# Nanobody mutations against a YlxP-like protein

The target was the YlxP-like protein from Gracilibacillus.

Target sequence: MVVYAEVELLLYEPYSLKDKRSILSRLKNQLHKQLNVAVSEIDFQDIWQRSRLAIVTVSSSKDISEKIIQQAIDLIDSFLEVERTITNVEVR

Starting nanobody, numbered sequentially: QVQLQESGGGLVQAGGSLRLSCTTSGFTFNDRIISWFRQAPGEEREFVGAIFWRSGYTDYADSVKGRFTISRDNAKNTFYLQMNSLKTEDTAVYYCAKPGGIYSTTRAEYYDYWGQGTQVTVSS

Predicted structure:
């Protein structure tokens, strides 16, 4: 069972595109370290105050996949450098 | 205990304005979003707009962009929907809502806490 999420982020303190990429790299590294998810920036790559991330996981059940996505979102929410705004979750 | 209460609905002529209020209680620092939905008779609940807690960032359905504005007053635990240039198709029961966990911003099925609604009727 696949669960897919798109999340938009506002970045509070980036000084440049390089700084934005450093913040997102730390976030992606924590997601990959802690959770079985694939994650990619899918929009606003050239905008230093915004990002849209796609996050996906697969498992044996909808409930397990939804919990993994919830944990990914909670991890994103723990980063003080970003605010998660528009969020869309889809079960496939 | 999270509670939401809408007020400010009524009858208004097309082209007119109304301001709806959503008074909240039981919210914590971890709450992220308050959204407005509306429901016309025989229709599903339709997303109107949302405000995000930390920044005050707002997002709107295309049908209301430029006419509706969401704002907040943190001192009063109140969120507002300012509706301008009202049209007869804006006639609906308006709800404020928040999710209890994981959510999709525009999909009502992901929202766990709802007010009782306030009727807005726009006459021609």
């Amino acid at each position: 069972m696949v669960v897919y999420a798109e999340v938009e982020l506002l970045l509070y303190e980036p000084y440049s595109l390089k700084d934005k990429r450093s913040i997102l790299s730390r976030l992606k590294n924590q997601l990959h370290k802690q959770l079985n998810v694939a994650v990619s920036e899918i929009d606003f790559q050239d905008i230093w105050q915004r990002s849209r991330l796609a996050i996906v996981t697969v498992s044996s059940s909808k409930d397990i996949s939804e919990k993994i996505i919830q944990q990914a979102i909670d991890l994103i929410d723990s980063f003080l450098e970003v605010e998660r705004t528009i969020t869309n979750v889809e079960v496939r | 205990q999270v509670q939401l209460q809408e007020s400010g609905g009524g009858l208004v002529q097309a082209g007119g304005s109304l301001r709806l209020s959503c008074t909240t209680s039981g919210f914590t620092f971890n709450d992220r979003i308050i959204s407005w939905f509306r429901q016309a008779p025989g229709e599903e609940r339709e997303f109107v707009g949302a405000i995000f807690w930390r920044s005050g960032y707002t997002d709107y359905a295309d049908s209301v962009k430029g006419r509706f504005t969401i704002s907040r007053d943190n001192a009063k635990n109140t969120f507002y929907l300012q509706m301008n240039s009202l049209k007869t198709e804006d006639t609906a029961v308006y709800y404020c809502a928040k999710p209890g966990g994981i959510y999709s911003t525009t999909r009502a099925e992901y929202y766990d806490y709802w007010g009782q609604g306030t009727q807005v009727t726009v006459s021609s």

All structures and binding outcomes here were computed, and none was measured.

## Variant 1: S104T/R107Y

In CDR3, S104 lay against target N88 and hydrogen-bonded to the backbone of target V89, a residue R107 only grazed. The pair was predicted to improve binding and became the working design.

T104 hydrogen-bonded to target R84, T85 and T87, taking over the backbone pairing with T87 from binder T105. Y107 rested on target N88 and E90, hydrogen-bonding to the latter. Either the shifted pairing or the ring's broader contact could have helped.

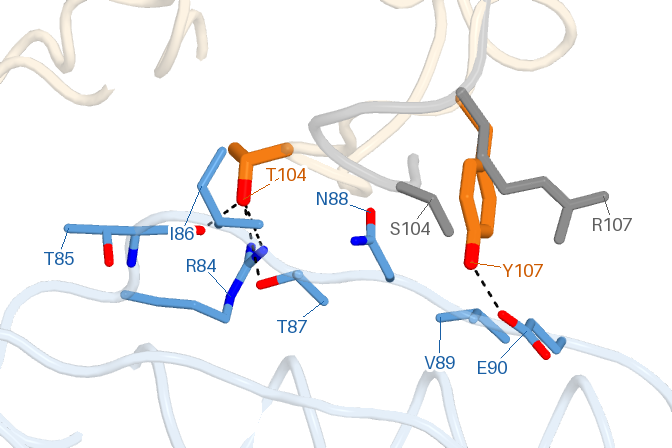
S104T/R107Y by target R84 through E90, with the old binder overlaid on the new pose (old side chains gray, new orange, target blue). Throughout, dashed lines are the polar contacts of just the one model drawn; the discussion ignores those that don't recur across predictions.

## Variant 2: N30S/T105S

N30 in CDR1 had no stable target contact, while T105 in CDR3 hydrogen-bonded to target N88. The variant scored above the working design and replaced it. S30 gained no contact and S105 kept the bond, so the contacts left the improvement unexplained.

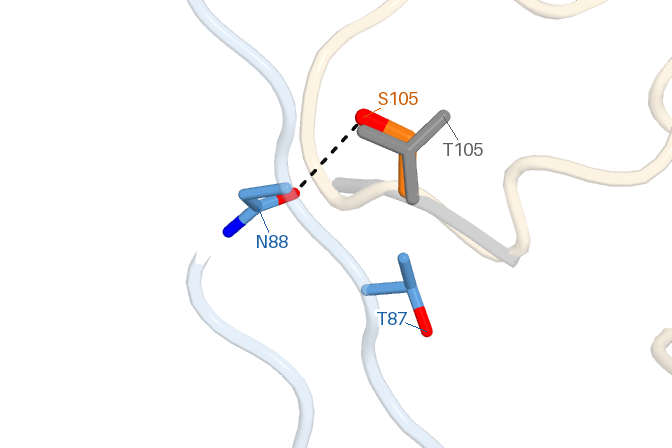
T105S beside target T87 and N88.

## Variant 3: T104S

Binder T104 hydrogen-bonded to target R84, T85 and T87. Serine reduced predicted binding, so threonine stayed. Only the backbone pairing with T87 survived, and binder Y107 no longer lay against target E90. Threonine's methyl group may have helped orient the loop.

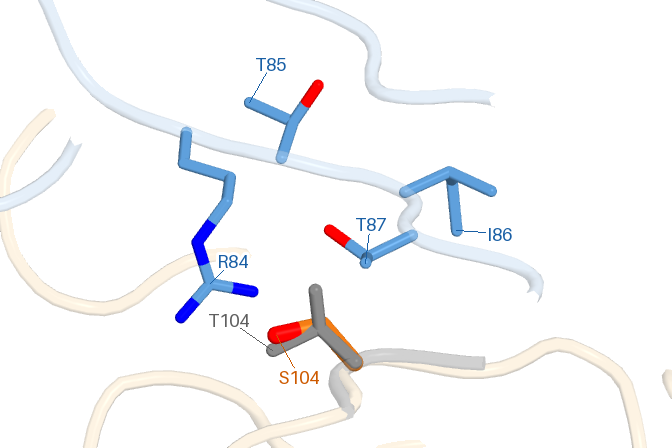
T104S beside target R84 through T87.

## Variant 4: F29S

F29 in CDR1 made no lasting contact with the target. Predicted binding was essentially unchanged, and the mutation was not kept. S29 made none either, consistent with a position outside the interface.

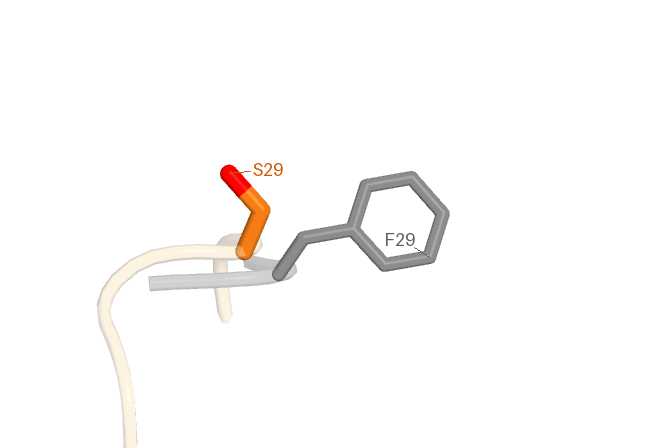
F29S, with no target residue near enough to draw.

## Variant 5: T104S/S105T

Binder T104 paired with the backbone of target T87, and S105 hydrogen-bonded to target N88. Restoring both starting residues scored far below the working design, which was retained.

The pairing moved back to T105, S104 returned to target N88 and V89, and binder I102 lost its backbone bond to target R84. The drop exceeded that for T104S alone, suggesting that T105 beside S104 encouraged a less favorable loop alignment.

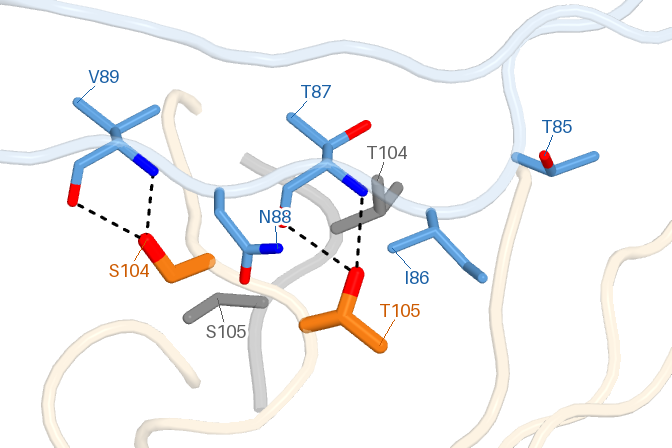
T104S/S105T by target T85 through V89, with the old binder overlaid on the new pose.

## Variant 6: R54Y/Y110F

R54 in CDR2 contacted target Y12 and E83, hydrogen-bonding to Y12. Y110 in CDR3 bonded to the backbone of target V89. The variant scored about level with the working design and was set aside. Both new rings only skimmed those partners, so the lost hydrogen bonds appeared dispensable.

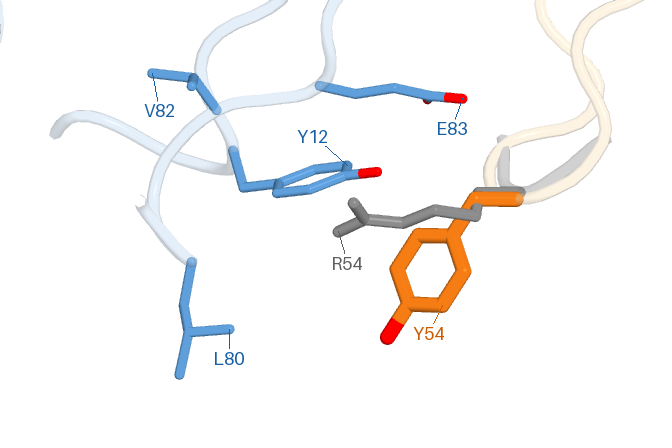
R54Y near target Y12, L80, V82 and E83.

## Variant 7: Y57N/D59Y

In CDR2, Y57 hydrogen-bonded to target R50 and leaned on T85, while D59 touched target I86 near the like-charged E8. The pair was predicted to impair binding and was dropped.

N57 merely brushed target L10, and Y59 kept the I86 contact. Losing tyrosine's reach at 57 may have outweighed any relief from charge repulsion.

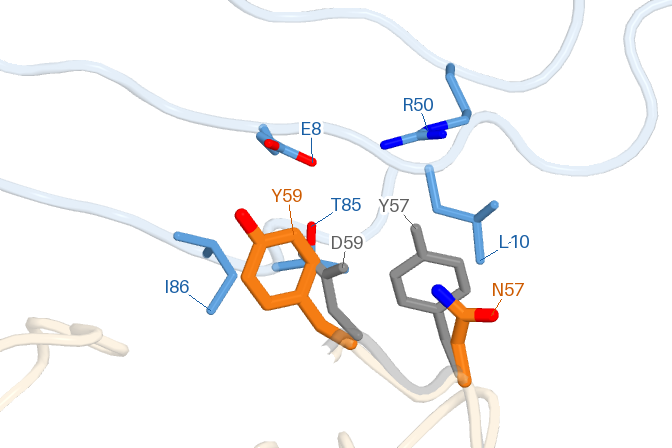
Y57N/D59Y near target E8, L10, R50, T85 and I86.

## Variant 8: F52L/D59E

F52 in CDR2 covered target T85 and I86, and binder D59 also touched I86. By the model, this variant was less likely to bind, and it was discarded.

L52 met target E83 and T85 but left I86, E59 remained near target E8, and binder Y57 lost its bond to target R50. Leucine may have covered the strand less well, while glutamate preserved the repulsion.

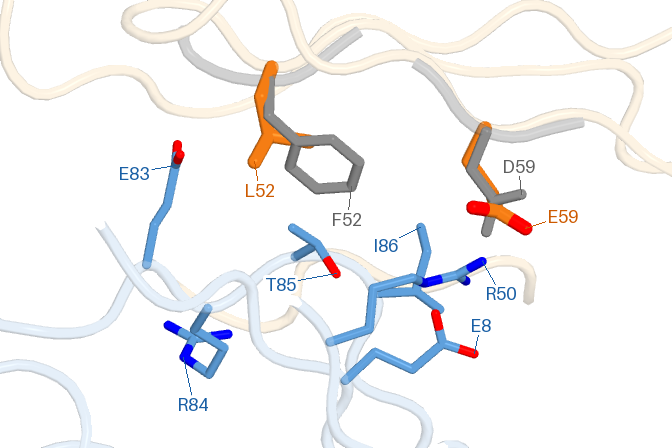
F52L/D59E near target E8, R50 and E83 through I86.

## Variant 9: R32K/Y57L

R32 in CDR1 formed a salt bridge with target D77, close to the like-charged R84. Binder Y57 engaged target R50 and T85. Predicted binding was greatly reduced, and neither mutation was kept.

The model could not place this binder reliably. Lysine's shorter reach or leucine's lack of a hydroxyl might have mattered, but no contacts were available to check.

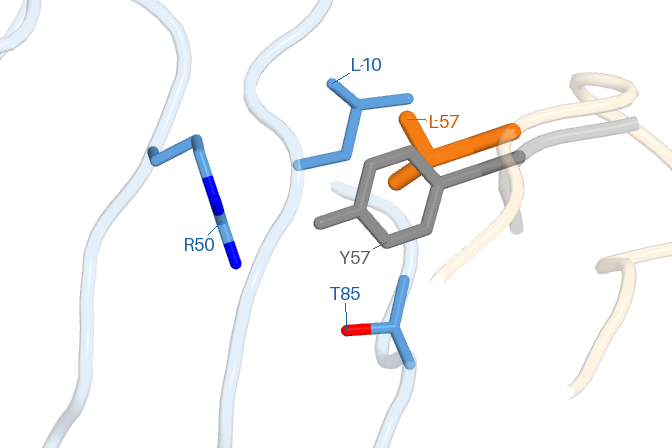
Y57L with target L10, R50 and T85.

## Variant 10: I33D

I33 in CDR1 had no persistent target contact. Aspartate improved predicted binding and entered the working design.

D33 also lacked a stable contact, but CDR3 contacts shifted. Y103 gained a hydrogen bond to target Q70 and contact with T87, I102 left target I73, and T104 lost its bonds to target R84 and T85. The benefit may have been indirect, as these exchanges did not clearly explain it.

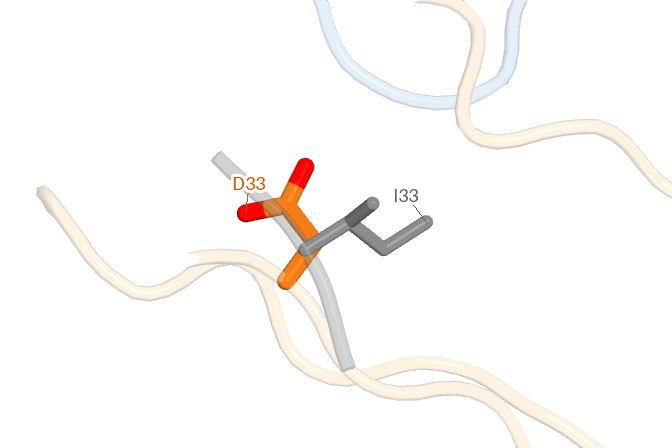
I33D, with no target residue near enough to draw.

## Variant 11: F52I/Y103F

Binder F52 covered target T85 and I86. Y103 in CDR3 lay against target I73, T87 and V89 and hydrogen-bonded to Q70. The pair scored below the working design and was not adopted.

F103 kept the packing but lacked the hydroxyl for that bond. I52 reached only T85, and binder F47 and T106 also lost target I86. Either loss could have been responsible.

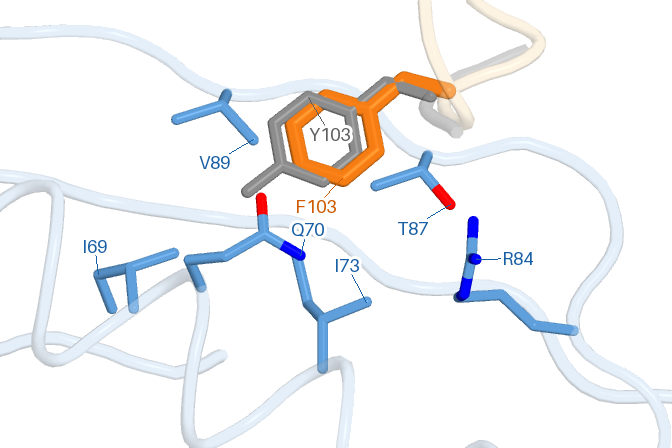
Y103F among target I69, Q70, I73, R84, T87 and V89.

## Variant 12: A50K

A50 in CDR2 lightly touched target I86. Lysine was predicted to impair binding severely, so alanine stayed. No reliable pose emerged; a long, charged side chain probably fitted poorly beside the hydrophobic I86.

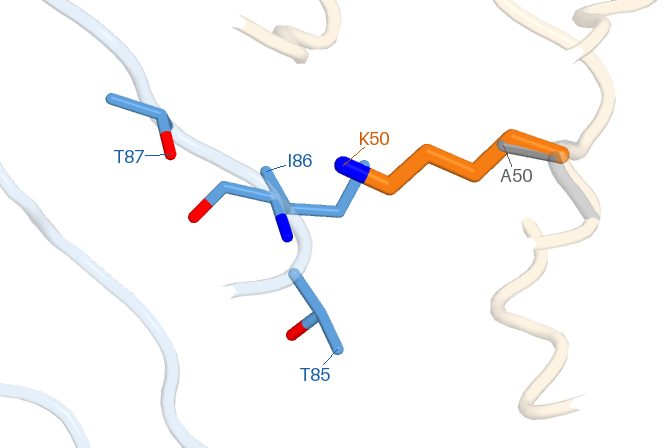
A50K overlaid on the earlier design's pose, by target T85, I86 and T87.

## Variant 13: S105T/Y107R

In CDR3, S105 hydrogen-bonded to target N88, and Y107 spanned target N88 and E90. This reversion scored far below the working design and was dropped.

T105 kept its N88 bond and added one to the target T87 backbone, while R107 bonded only to the target V89 backbone. Losing the tyrosine's contacts was a plausible cause, although threonine may have contributed.

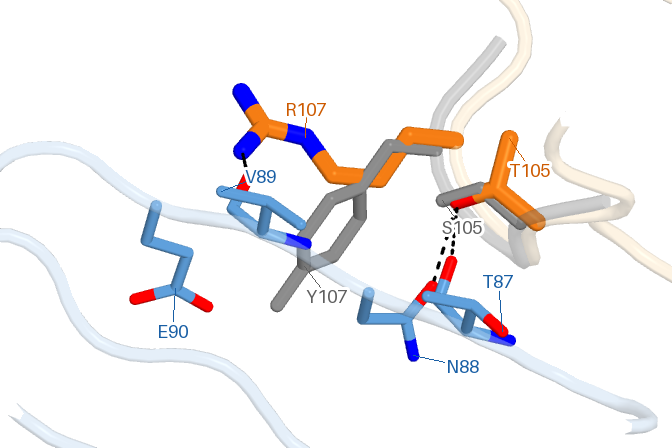
S105T/Y107R beside target T87 through E90.

## Variant 14: S55F/T104Q

S55 in CDR2 hydrogen-bonded to target E83, and binder T104 paired with target T87. The model rated the variant much less likely to bind, and it was discarded.

F55 lay against target Y12 and E83, bonding to E83 through its backbone. Q104 kept the pairing, and CDR2 gained other contacts, though Y57 left target T85. Added contacts did not bring a better prediction, perhaps because one or both sites suited small residues.

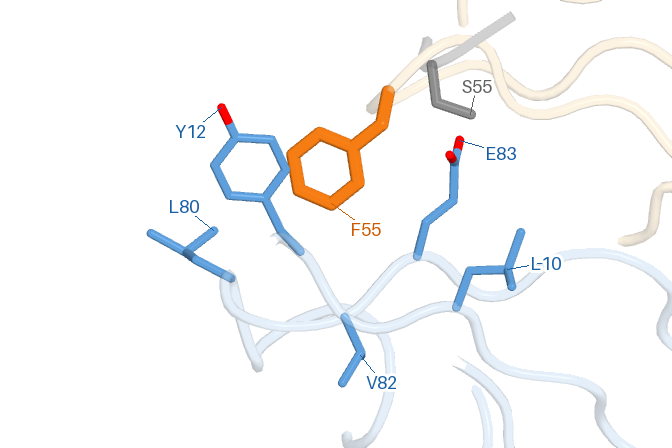
S55F near target L10, Y12, L80, V82 and E83.

## Variant 15: F52I/S55R

In CDR2, F52 rested on target T85 and I86, and S55 bonded to target E83. Predicted binding was sharply reduced, leaving the working design in place.

R55 met target Y12 without forming a salt bridge to E83. I52, F47 and T106 of the binder all lacked contact with target I86, as in variant 11. That repeat implicated F52I in uncovering I86, and the missing E83 bond may have added to the cost.

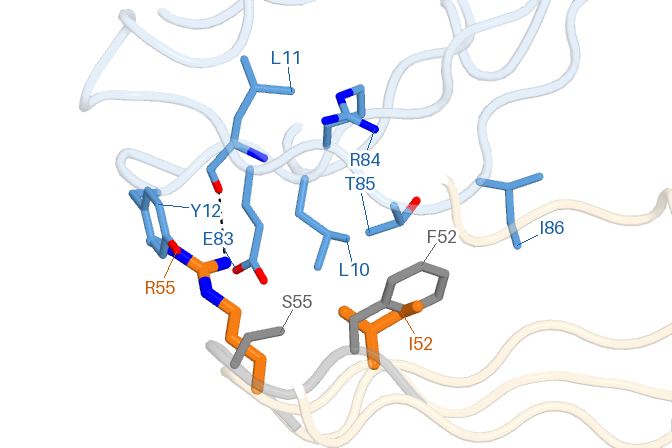
F52I/S55R near target L10 through Y12 and E83 through I86.

## Variant 16: S105D

S105 in CDR3 hydrogen-bonded to target N88. Aspartate scored far below the working design and was not kept. No dependable pose was found, possibly because a charge was costly to bury against the target strand.

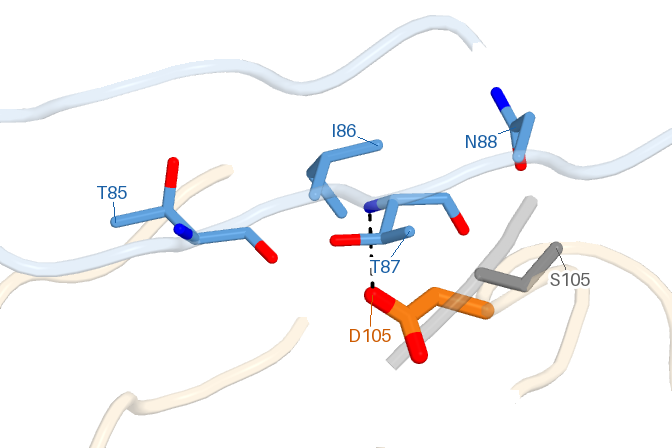
S105D with target T85 through N88.

## Final design: N30S/I33D/S104T/T105S/R107Y

Variant 10 was the best overall. It scored far above the starting nanobody, and its interface was predicted with confidence.

Final sequence: QVQLQESGGGLVQAGGSLRLSCTTSGFTFSDRDISWFRQAPGEEREFVGAIFWRSGYTDYADSVKGRFTISRDNAKNTFYLQMNSLKTEDTAVYYCAKPGGIYTSTYAEYYDYWGQGTQVTVSS

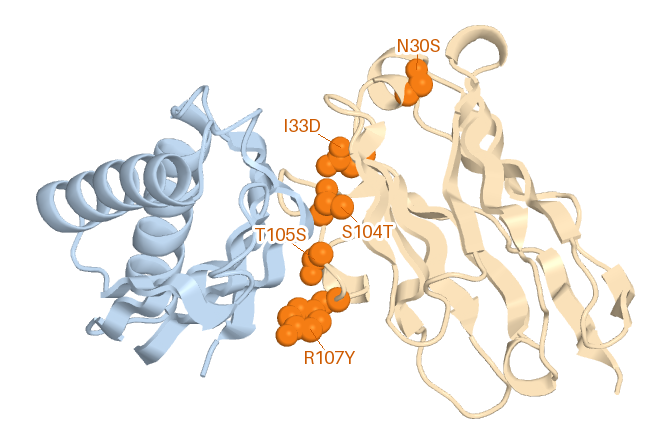
The final complex, with the target pale blue, the binder pale orange and the mutated side chains as orange spheres.

## What this target wants from a binder

The predictions favored a binder that followed the target strand from E83 to E90. In CDR3, they favored T104 pairing with the target T87 backbone, a small neutral S105 at target N88, Y103 reaching the target helix at Q70 and I73, and Y107 over target N88 and E90.

In CDR2, they favored aromatic F52 over target T85 and I86, Y57 reaching target R50, and the small hydroxyl of S55 at target E83. These preferences, like those for Y103 and Y107, rested on paired mutations. Binder D33 was favored in isolation, without a stable contact.

The predictions argued against lysine at binder position 50, aspartate at 105 and serine at 104, especially beside T105. They also disfavored R32K/Y57L and combinations that enlarged binder residue 55 or stripped contacts from target I86.